Scientist: The target is translation initiation factor 5A from Hyperthermus butylicus, and the binder is an antibody Fv, numbered sequentially along each chain.

Target: MSVTYATLGELKVGSYIVIDGEPCRIVEMSKAKTGKHGSAKAHVVAVCLFSGNKKTLTAPVDARVEVPIIDKRIGQVIADMGDMVQIMDMETYETFEVEKPKDEDLKSKLQPGVEVEYWVVMGRYMITRVRGAPKS

Starting design: VH: QVQLVQSGAEVKKPGASVKVSCKASGYTFTDSILNWVRQAPGQGLEWMGWIFPLDGKTNYAQKVQGRVTMTADTSTSTAYMDLRSLRSDDTAVYYCARAITSTRPGDIEVWGQGTTVTVSS VL: DIVMTQTPLSLSVTPGQPASISCKSSQSLLSRHGNTYLYWYLQKPGQPPQLLIYKVSNRASGVPDRFSGSGSGTDFTLKISRVEAEDVGIYYCMQTVGRQYTFGQGTKVEIK

Structure prediction before any mutation:
Amino acid sequence: MSVTYATLGELKVGSYIVIDGEPCRIVEMSKAKTGKHGSAKAHVVAVCLFSGNKKTLTAPVDARVEVPIIDKRIGQVIADMGDMVQIMDMETYETFEVEKPKDEDLKSKLQPGVEVEYWVVMGRYMITRVRGAPKS
Amino acid sequence: QVQLVQSGAEVKKPGASVKVSCKASGYTFTDSILNWVRQAPGQGLEWMGWIFPLDGKTNYAQKVQGRVTMTADTSTSTAYMDLRSLRSDDTAVYYCARAITSTRPGDIEVWGQGTTVTVSS
Amino acid sequence: DIVMTQTPLSLSVTPGQPASISCKSSQSLLSRHGNTYLYWYLQKPGQPPQLLIYKVSNRASGVPDRFSGSGSGTDFTLKISRVEAEDVGIYYCMQTVGRQYTFGQGTKVEIK
């Protein structure tokens, strides 16, 4: 499964949500009633994981929303390809190319031999953390 | 031109050990995983495992797990396969083989010339 | 381990005629990343194996276009459209989708 479901009201700042088919992290959330007899609505501001774009959503708190499933995995950098690195998954030994993160501190640590945490989210990959250098 | 040059033929008695070497040239030794594959006389290919020279990480075939040690010496660009407690059915040609540069371990393209190991009782 | 079963185990072919080799796996060779890790090798007499086909259908560099691979899931085929004398040897399929790489038993191709 690439997503699960929740009601919008169950989510909070720091939660993940799918907006316009993109996985995003909620950075702002507020709730307000619409009129005397209206249901509560939530206004959400989120940052998309891969694009970095800011998106908004306004919907009832009981609206059903998609929540991305985040598969957190361990990989090892095996090649530096400029804008990309090649990673080997440390459980399955499959290899694939991943864009280097935009965070310069994280980007600067990526070299062959370094272990990373990477996420698989809705069929896409991102490096989220450097774990440390391998032996030797 | 990528080249893998293996050590010479070995004759061993049952219970002994053998250590086969594989010297790599023509590429950055730490960039690519090396596989070991053997072939008994008149029989098919049998994968034995691989080593990643960058950090010495290994993945062994279950059939030889516990009897094999694969190592790499990055200072000489040489990989080693050490097989212990030899039996007559370990008689085979042993190959080292390299994956295509900057690709996955299973994309095996370049093979060494082979090393004949004979285990006779 | 994933068992790789080749048929036939031996094949005698008149020069210029087609040949076909089947390889069946005990489970799917499709990876979680969408690749199918099925390979074909030729071992000519007295030589190390040489790569013919990688990832089901891609010819390795220098391999003639009379060699083609196809298949998906668990069923794979290597075809030689016109067998030549230099094609004699033992053909192996191999999978590398799992942690344990396995070869088929081999198919010996001879000229009649």
């Amino acid at each position: 499964m690439s997503v699960t479901y929740a009601t919008l009201g169950e989510l909070k700042v720091g939660s993940y949500i799918v907006i316009d088919g993109e996985p995003c992290r909620i950075v702002e959330m507020s709730k307000a009633k619409t009129g005397k007899h209206g249901s509560a609505k939530a206004h959400v501001v989120a940052v998309c994981l891969f694009s970095g774009n800011k998106k908004t959503l306004t919907a009832p708190v009981d609206a059903r929303v998609e929540v991305p499933i985040i598969d957190k995995r361990i990989g090892q950098v095996i090649a530096d390809m400029g804008d990309m690195v090649q990673i080997m998954d440390m459980e399955t030994y499959e290899t694939f190319e991943v864009e280097k993160p935009k965070d310069e501190d994280l980007k600067s640590k990526l070299q062959p031999g370094v272990e990373v945490e990477y996420w698989v989210v809705m069929g896409r990959y991102m490096i989220t953390r450097v774990r440390g250098a391998p032996k030797s | 031109q990528v080249q893998l040059v293996q050590s010479g033929a070995e004759v061993k008695k049952p219970g002994a050990s053998v250590k086969v070497s594989c010297k790599a040239s023509g590429y950055t030794f730490t960039d690519s995983i090396l596989n070991w594959v053997r072939q008994a006389p008149g029989q098919g290919l049998e994968w034995m495992g691989w080593i990643f020279p960058l950090d010495g990480k290994t993945n062994y075939a279950q059939k030889v797990q516990g009897r094999v040690t694969m190592t790499a010496d990055t200072s000489t660009s040489t990989a080693y396969m050490d097989l212990r407690s030899l039996r007559s059915d370990d008689t085979a040609v042993y190959y080292c083989a390299r994956a295509i540069t900057s690709t996955r371990p299973g994309d095996i393209e370049v093979w060494g010339q082979g090393t004949t190991v004979t285990v006779s009782s | 381990d994933i068992v790789m079963t080749q048929t036939p185990l031996s094949l005698s072919v008149t020069p210029g005629q087609p040949a076909s080799i089947s390889c069946k796996s005990s489970q799917s060779l499709l990876s979680r990343h969408g690749n199918t890790y099925l390979y074909w090798y030729l071992q000519k007499p007295g030589q190390p194996p040489q790569l013919l086909i990688y990832k089901v259908s891609n010819r390795a560099s220098g391999v003639p276009d009379r060699f083609s691979g196809s298949g998906s899931g668990t069923d794979f085929t290597l075809k030689i459209s016109r067998v030549e004398a230099e094609d004699v040897g033992i053909y192996y399929c191999m999978q590398t989708v799992g942690r344990q790489y396995t070869f088929g038993q081999g198919t010996k191709v001879e000229i009649k």

How does the starting design sit?

Colleague: All structures and outcomes here are computed from modelled interfaces, not measured. In CDR-H2, heavy-chain Trp50 lies against target Met88 and Tyr93, and heavy-chain Phe52 against target Gln76 and Ile78. The CDR-H3 backbone hydrogen-bonds to target Gln86 and Thr95. Light-chain Ser31, His33 and Tyr37 gather around target Glu94, while light-chain Arg99 reaches target Glu91 and Tyr93.

Scientist: What do heavy-chain Ile33→Leu and Thr103→Ser do?

Colleague: This variant outperforms the start in silico and becomes the incumbent. In CDR-H1, Ile33 rests against target Met88, whereas leucine finds no lasting partner. In CDR-H3, serine grazes target Ile78, Gln86 and Thr95, just as threonine does. Both edits remove branching near the backbone, but the contacts don't explain the gain.

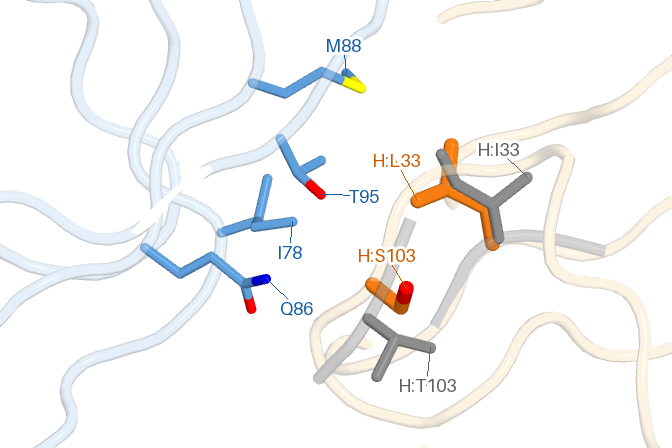
Heavy-chain Ile33→Leu and Thr103→Ser, with old side chains gray, new ones orange, and target Ile78, Gln86, Met88 and Thr95 blue. Dashes in these pictures mark polar contacts in a single prediction; a bond that most other predictions lack is treated as absent in the text.

Scientist: And heavy-chain Asp55→Asn with Pro105→Gly?

Colleague: The calculation finds little difference, so the incumbent stays. The neutral amide keeps aspartate's hydrogen bond to target Gln76 and adds contact with target Pro134 and Ser136. Glycine gives up proline's contact with target Met88 and only brushes Met81. Gains and losses may cancel.

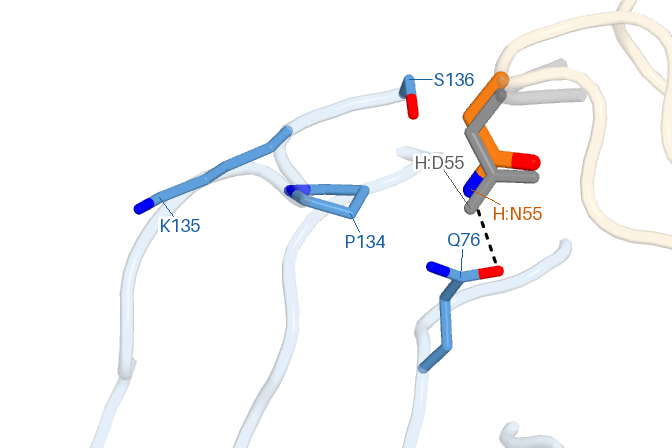
Heavy-chain Asp55→Asn beside target Gln76, Pro134, Lys135 and Ser136.

Scientist: What about heavy-chain Arg104→Asn alone?

Colleague: It is predicted to strengthen binding and is carried forward. The CDR-H3 arginine touches target Thr95 and hydrogen-bonds to it through the backbone. Asparagine has no consistent contact, although heavy-chain Lys57 now meets target Tyr93. Perhaps a long, charged side chain costs more to accommodate here than its contacts repay.

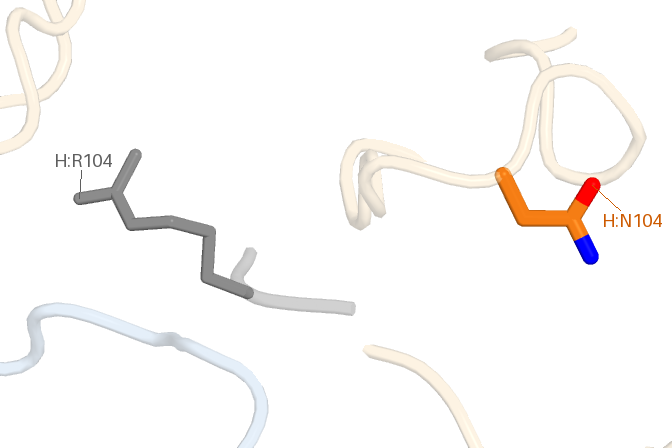
Heavy-chain Arg104→Asn, with the old binder overlaid on the new pose and no target residue near enough to draw.

Scientist: How about heavy-chain Trp50→Ile with light-chain Ser31→Arg?

Colleague: The pair is strongly disfavored by the calculation and is dropped. In the incumbent, the tryptophan covers target Met88 and Tyr93, and the serine hydrogen-bonds to target Glu94. The variant cannot be placed reliably on the target. Losing the broad ring or crowding the serine's site could each be responsible.

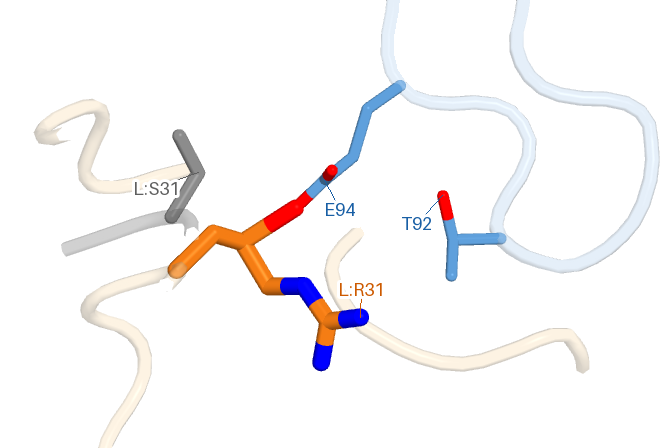
Light-chain Ser31→Arg near target Thr92 and Glu94.

Scientist: What happens with light-chain Thr96→Ser?

Colleague: It comes out about level by the score and is not kept. Neither side chain at this CDR-L3 position holds a contact with the target, so the missing methyl group plausibly matters little. Contacts come and go elsewhere without a net effect.

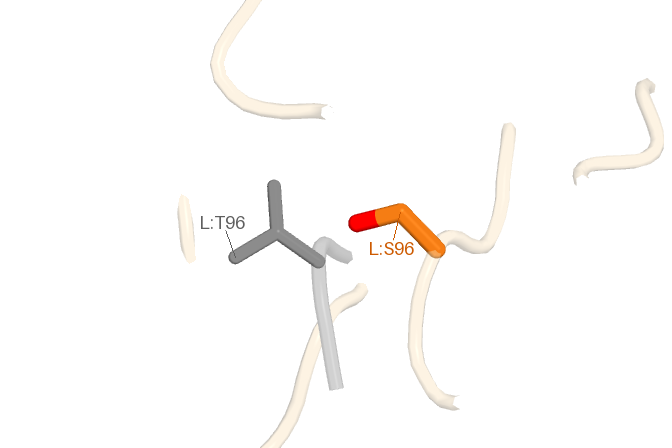
Light-chain Thr96→Ser, with no target residue close enough to show.

Scientist: And heavy-chain Phe52→Ile together with light-chain Ser31→Asn?

Colleague: That variant underperforms by a wide margin in silico, and the incumbent stands. The edits replace the ring against target Gln76 and Ile78 and the hydroxyl bonded to target Glu94, and no dependable binding arrangement emerges. Both variants that enlarge light-chain Ser31 fare badly, but each also removes an aromatic residue, so the serine's role stays unresolved.

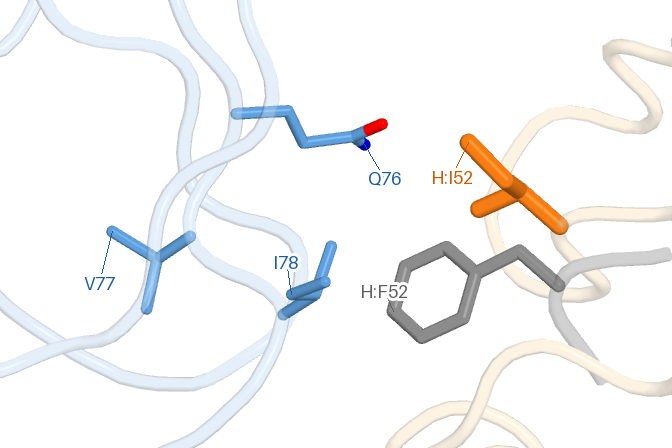
Heavy-chain Phe52→Ile beside target Gln76, Val77 and Ile78.

Scientist: What does heavy-chain Trp50→Leu do by itself?

Colleague: It is expected to reduce affinity sharply and is discarded. Again the antibody has no trustworthy placement, and this time the edit is isolated. Leucine is hydrophobic too, so the inference is that target Met88 and Tyr93 need the broad, flat surface of an indole, which suits both methionine's sulfur and a neighboring ring.

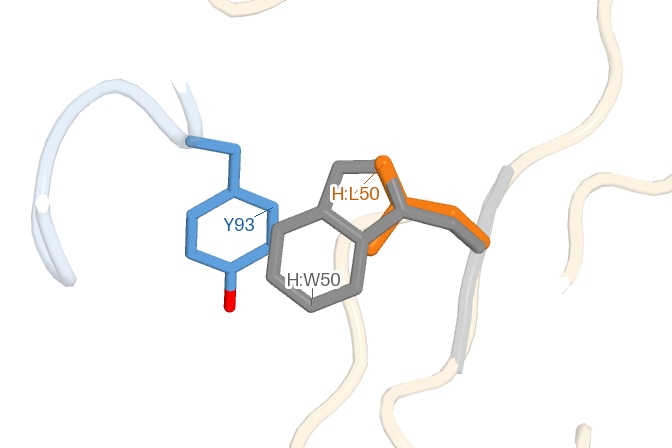
Heavy-chain Trp50→Leu near target Tyr93, with the old binder overlaid on the new pose.

Scientist: How does heavy-chain Phe52→Leu fare with light-chain Gly98→Ser?

Colleague: Predicted binding is about unchanged, and neither edit is adopted. Leucine only skims target Gln76, Ile78 and Met88, and serine loses glycine's faint touch on target Thr92. Meanwhile heavy-chain Ser102 gains a hydrogen bond to target Glu97, which may compensate. The ring at heavy-chain 52 thus seems replaceable, and the isoleucine variant may suffer from its branching or from its light-chain edit.

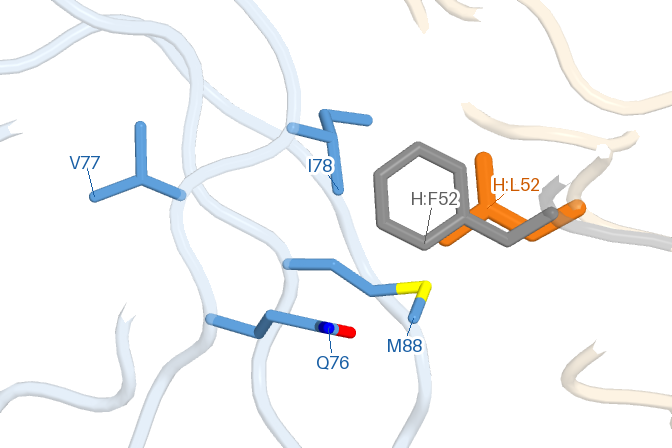
Heavy-chain Phe52→Leu with target Gln76, Val77, Ile78 and Met88.

Scientist: What about heavy-chain Leu54→Val and Ile108→Leu?

Colleague: Together they are superior by the score and join the incumbent. Valine keeps leucine's contact with target Pro112 using a smaller hydrophobic group, while heavy-chain 108 has no persistent target contact in either form. Heavy-chain Lys57 leaves target Tyr93. These contacts offer no clear reason for the improvement.

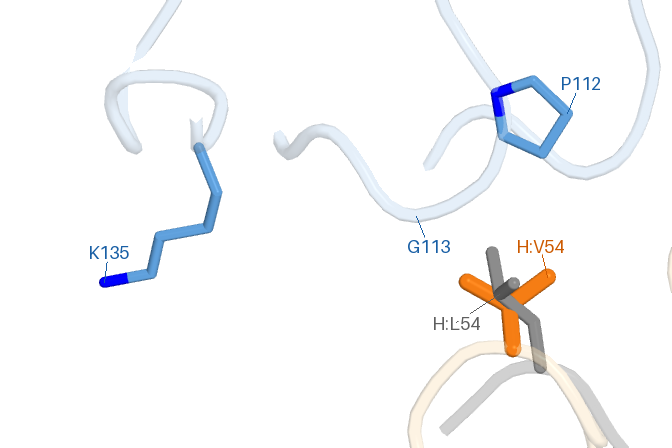
Heavy-chain Leu54→Val near target Pro112, Gly113 and Lys135.

Scientist: And heavy-chain Asp31→Phe with light-chain His33→Phe?

Colleague: They are predicted to weaken binding greatly, so both are left behind. The histidine nestles among target Glu94, Phe96 and Tyr125, hydrogen-bonding to Glu94 and Tyr118 and, through its backbone, to Tyr125. Phenylalanine occupies much the same site but makes none of those bonds. Heavy-chain Phe31 reaches target Pro112, which heavy-chain Val54 loses. A ring unable to donate a hydrogen bond probably suits target Glu94 poorly, though either edit could contribute.

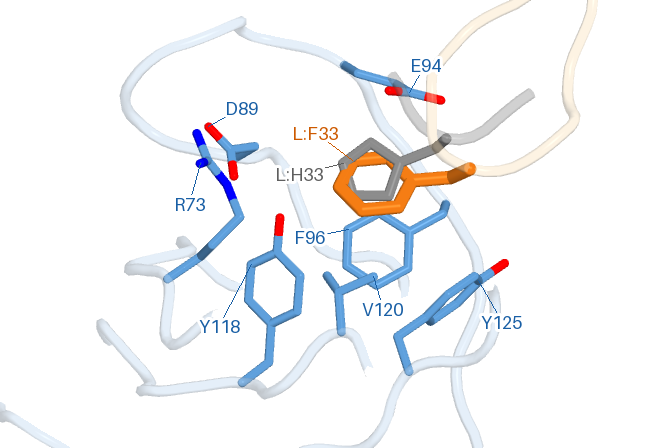
Light-chain His33→Phe among target Glu94, Phe96, Tyr118, Val120 and Tyr125.

Scientist: What comes of heavy-chain Asp31→Leu and Ser102→Phe?

Colleague: The variant is far inferior by the score and is set aside. Both original residues make only glancing contacts. Leucine now meets target Pro112, phenylalanine presses against target Ala79 and Asp80, and the antibody shifts. Heavy-chain Val54 loses target Pro112, and light-chain Ser31 loses its hydrogen bond to target Glu94. The added bulk seems to buy local contact at the expense of the wider fit.

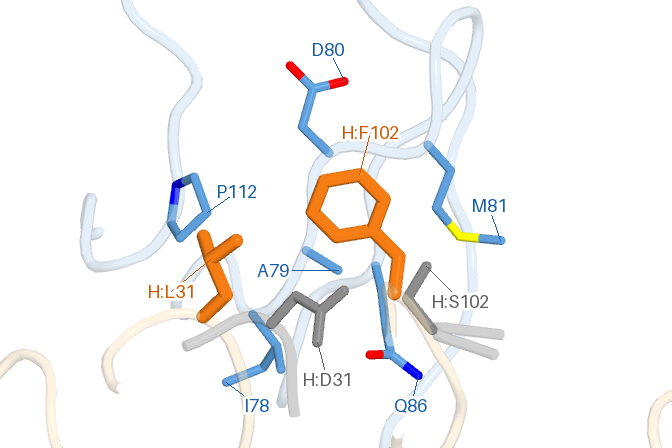
Heavy-chain Asp31→Leu and Ser102→Phe with target Ile78, Ala79, Asp80, Met81, Gln86 and Pro112.

Scientist: How about heavy-chain Asp31→Asn with Ser103→Thr?

Colleague: It roughly ties in silico, leaving the incumbent in place. Asparagine settles against target Ala79 and hydrogen-bonds to the backbone of target Asp80. The restored threonine keeps serine's backbone bond to target Gln86 and adds bonds to target Thr95 and Phe96. New hydrogen bonds need not help, perhaps because polar groups must give up water to form them.

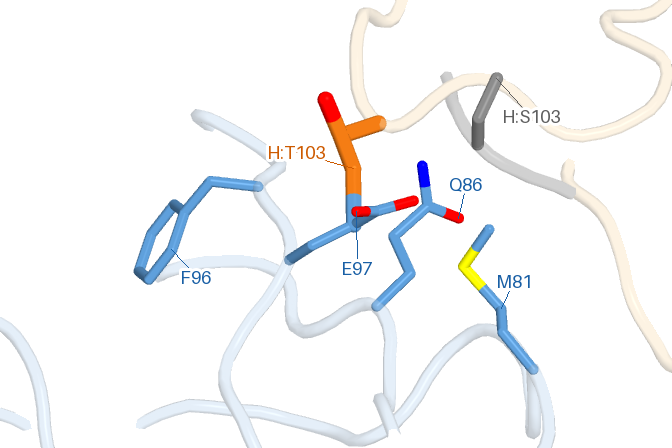
Heavy-chain Ser103→Thr beside target Met81, Gln86, Phe96 and Glu97.

Scientist: And heavy-chain Asp31→Glu with light-chain Arg99→Lys?

Colleague: This pair is slightly favored by the calculation and becomes the incumbent. Both edits preserve charge. Where aspartate only grazes target Ile78 and Ala79, the longer glutamate lies against Ala79 and Pro112. Lysine retains arginine's hydrogen bond to the target Glu91 backbone and its contact with Tyr93, and adds Thr92. A closer fit at either site could explain the small gain.

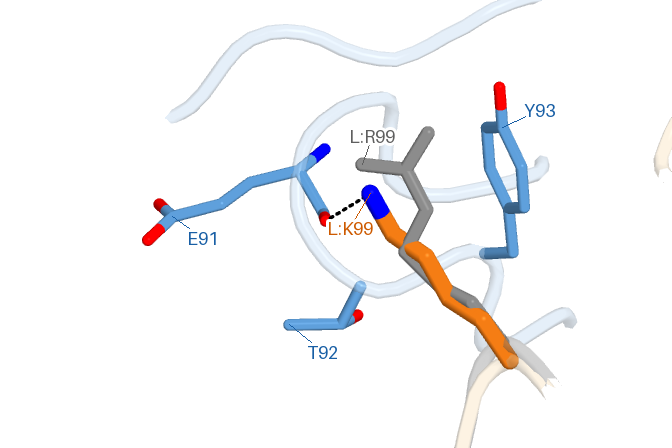
Light-chain Arg99→Lys with target Glu91, Thr92 and Tyr93.

Scientist: What does heavy-chain Glu31→Val do?

Colleague: It is expected to reduce affinity, so glutamate stays. Valine loses target Pro112 and merely brushes target Ile78 and Ala79. The CDR-H3 backbone also loses its hydrogen bonds to target Gln86 and Thr95. Reach may matter here, though probably not alone, since phenylalanine and leucine also reach target Pro112 in variants that fare poorly.

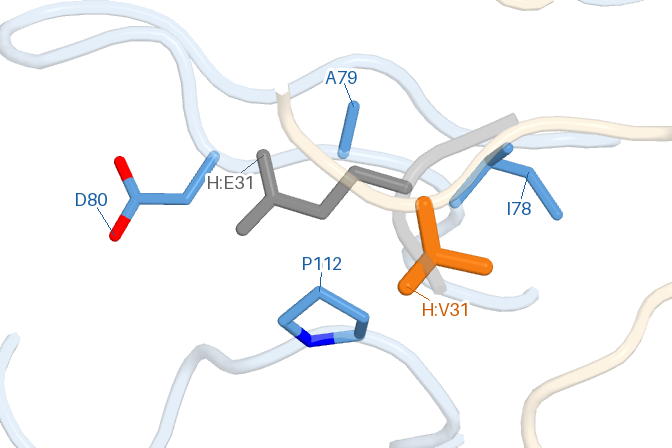
Heavy-chain Glu31→Val near target Ile78, Ala79, Asp80 and Pro112.

Scientist: What about heavy-chain Leu33→Trp?

Colleague: It underperforms severely in silico and is not retained. Leucine lightly touches target Ile78 and Met88, while tryptophan engages both, along with Thr95. However, heavy-chain Glu31 loses target Ala79 and Pro112, and heavy-chain Phe52 loses target Gln76. The large ring probably wedges its neighbors away from their partners.

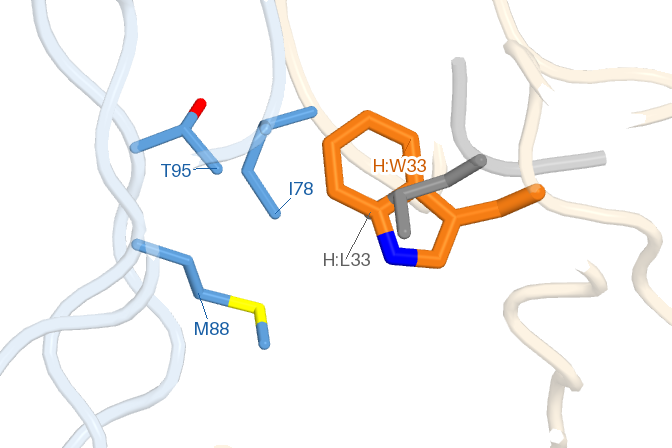
Heavy-chain Leu33→Trp with target Ile78, Met88 and Thr95.

Scientist: And heavy-chain Ser102→Asn?

Colleague: Expected affinity hardly moves, and the incumbent is kept. Serine's backbone hydrogen bond to target Gln86 gives way to asparagine's contact with target Met81. Target Thr95 loses its bond to heavy-chain Ser103 but gains one to heavy-chain Asn104, which looks like an even trade.

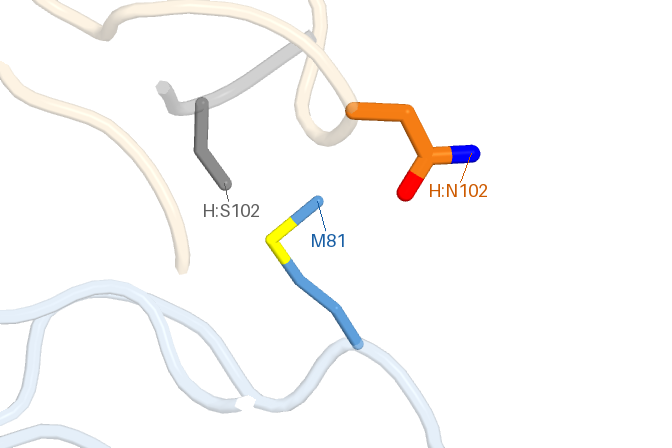
Heavy-chain Ser102→Asn near target Met81, with the old binder overlaid on the new pose.

Scientist: Which design is best overall?

Colleague: The incumbent carrying heavy-chain Asp31→Glu, Ile33→Leu, Leu54→Val, Thr103→Ser, Arg104→Asn and Ile108→Leu, plus light-chain Arg99→Lys. It far outperforms the start in silico, with moderate confidence in its modelled interface.

Final design: VH: QVQLVQSGAEVKKPGASVKVSCKASGYTFTESLLNWVRQAPGQGLEWMGWIFPVDGKTNYAQKVQGRVTMTADTSTSTAYMDLRSLRSDDTAVYYCARAITSSNPGDLEVWGQGTTVTVSS VL: DIVMTQTPLSLSVTPGQPASISCKSSQSLLSRHGNTYLYWYLQKPGQPPQLLIYKVSNRASGVPDRFSGSGSGTDFTLKISRVEAEDVGIYYCMQTVGKQYTFGQGTKVEIK

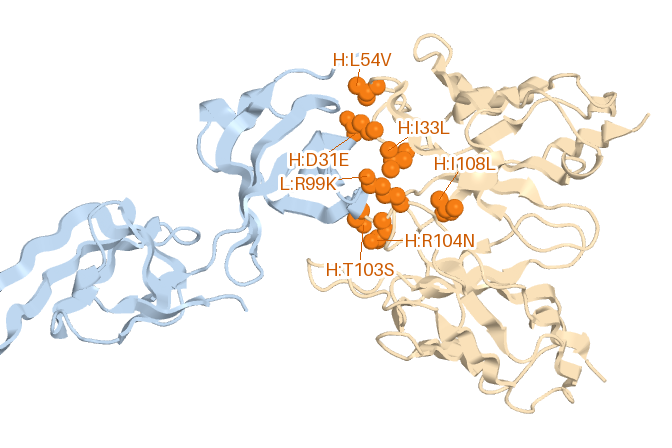
The whole final complex, with the target pale blue, the binder pale orange and side chains that differ from the start as orange spheres.

Scientist: So what does this target want from a binder?

Colleague: The predictions favor hydrophobic cover over the target's strands, bordered by polar contacts. The clearest preference is for tryptophan at heavy-chain 50, against target Met88 and Tyr93. Heavy-chain Phe52 covers target Gln76 and Ile78, with leucine tolerated in one pairing, and heavy-chain Val54 suffices at target Pro112. Glutamate is preferred to valine at heavy-chain 31, and asparagine to arginine at heavy-chain 104. Small polar residues suit heavy-chain 102 and 103, whose backbones bond to target Gln86 and Thr95.

The favored design also surrounds target Glu94 with hydrogen-bond donors, namely light-chain Ser31, His33, Asn35 and Tyr37, and offers light-chain Lys99 to the target Glu91 backbone.

The calculations argue against aliphatic replacements for heavy-chain Trp50 and against tryptophan at heavy-chain 33. Less certainly, because the edits come in pairs, they discourage bulky hydrophobic residues at heavy-chain 31 and 102, enlarging light-chain Ser31, and making light-chain His33 nonpolar. Across these predictions, a side chain that preserves its neighbors' contacts is a safer choice than a large one that adds only its own.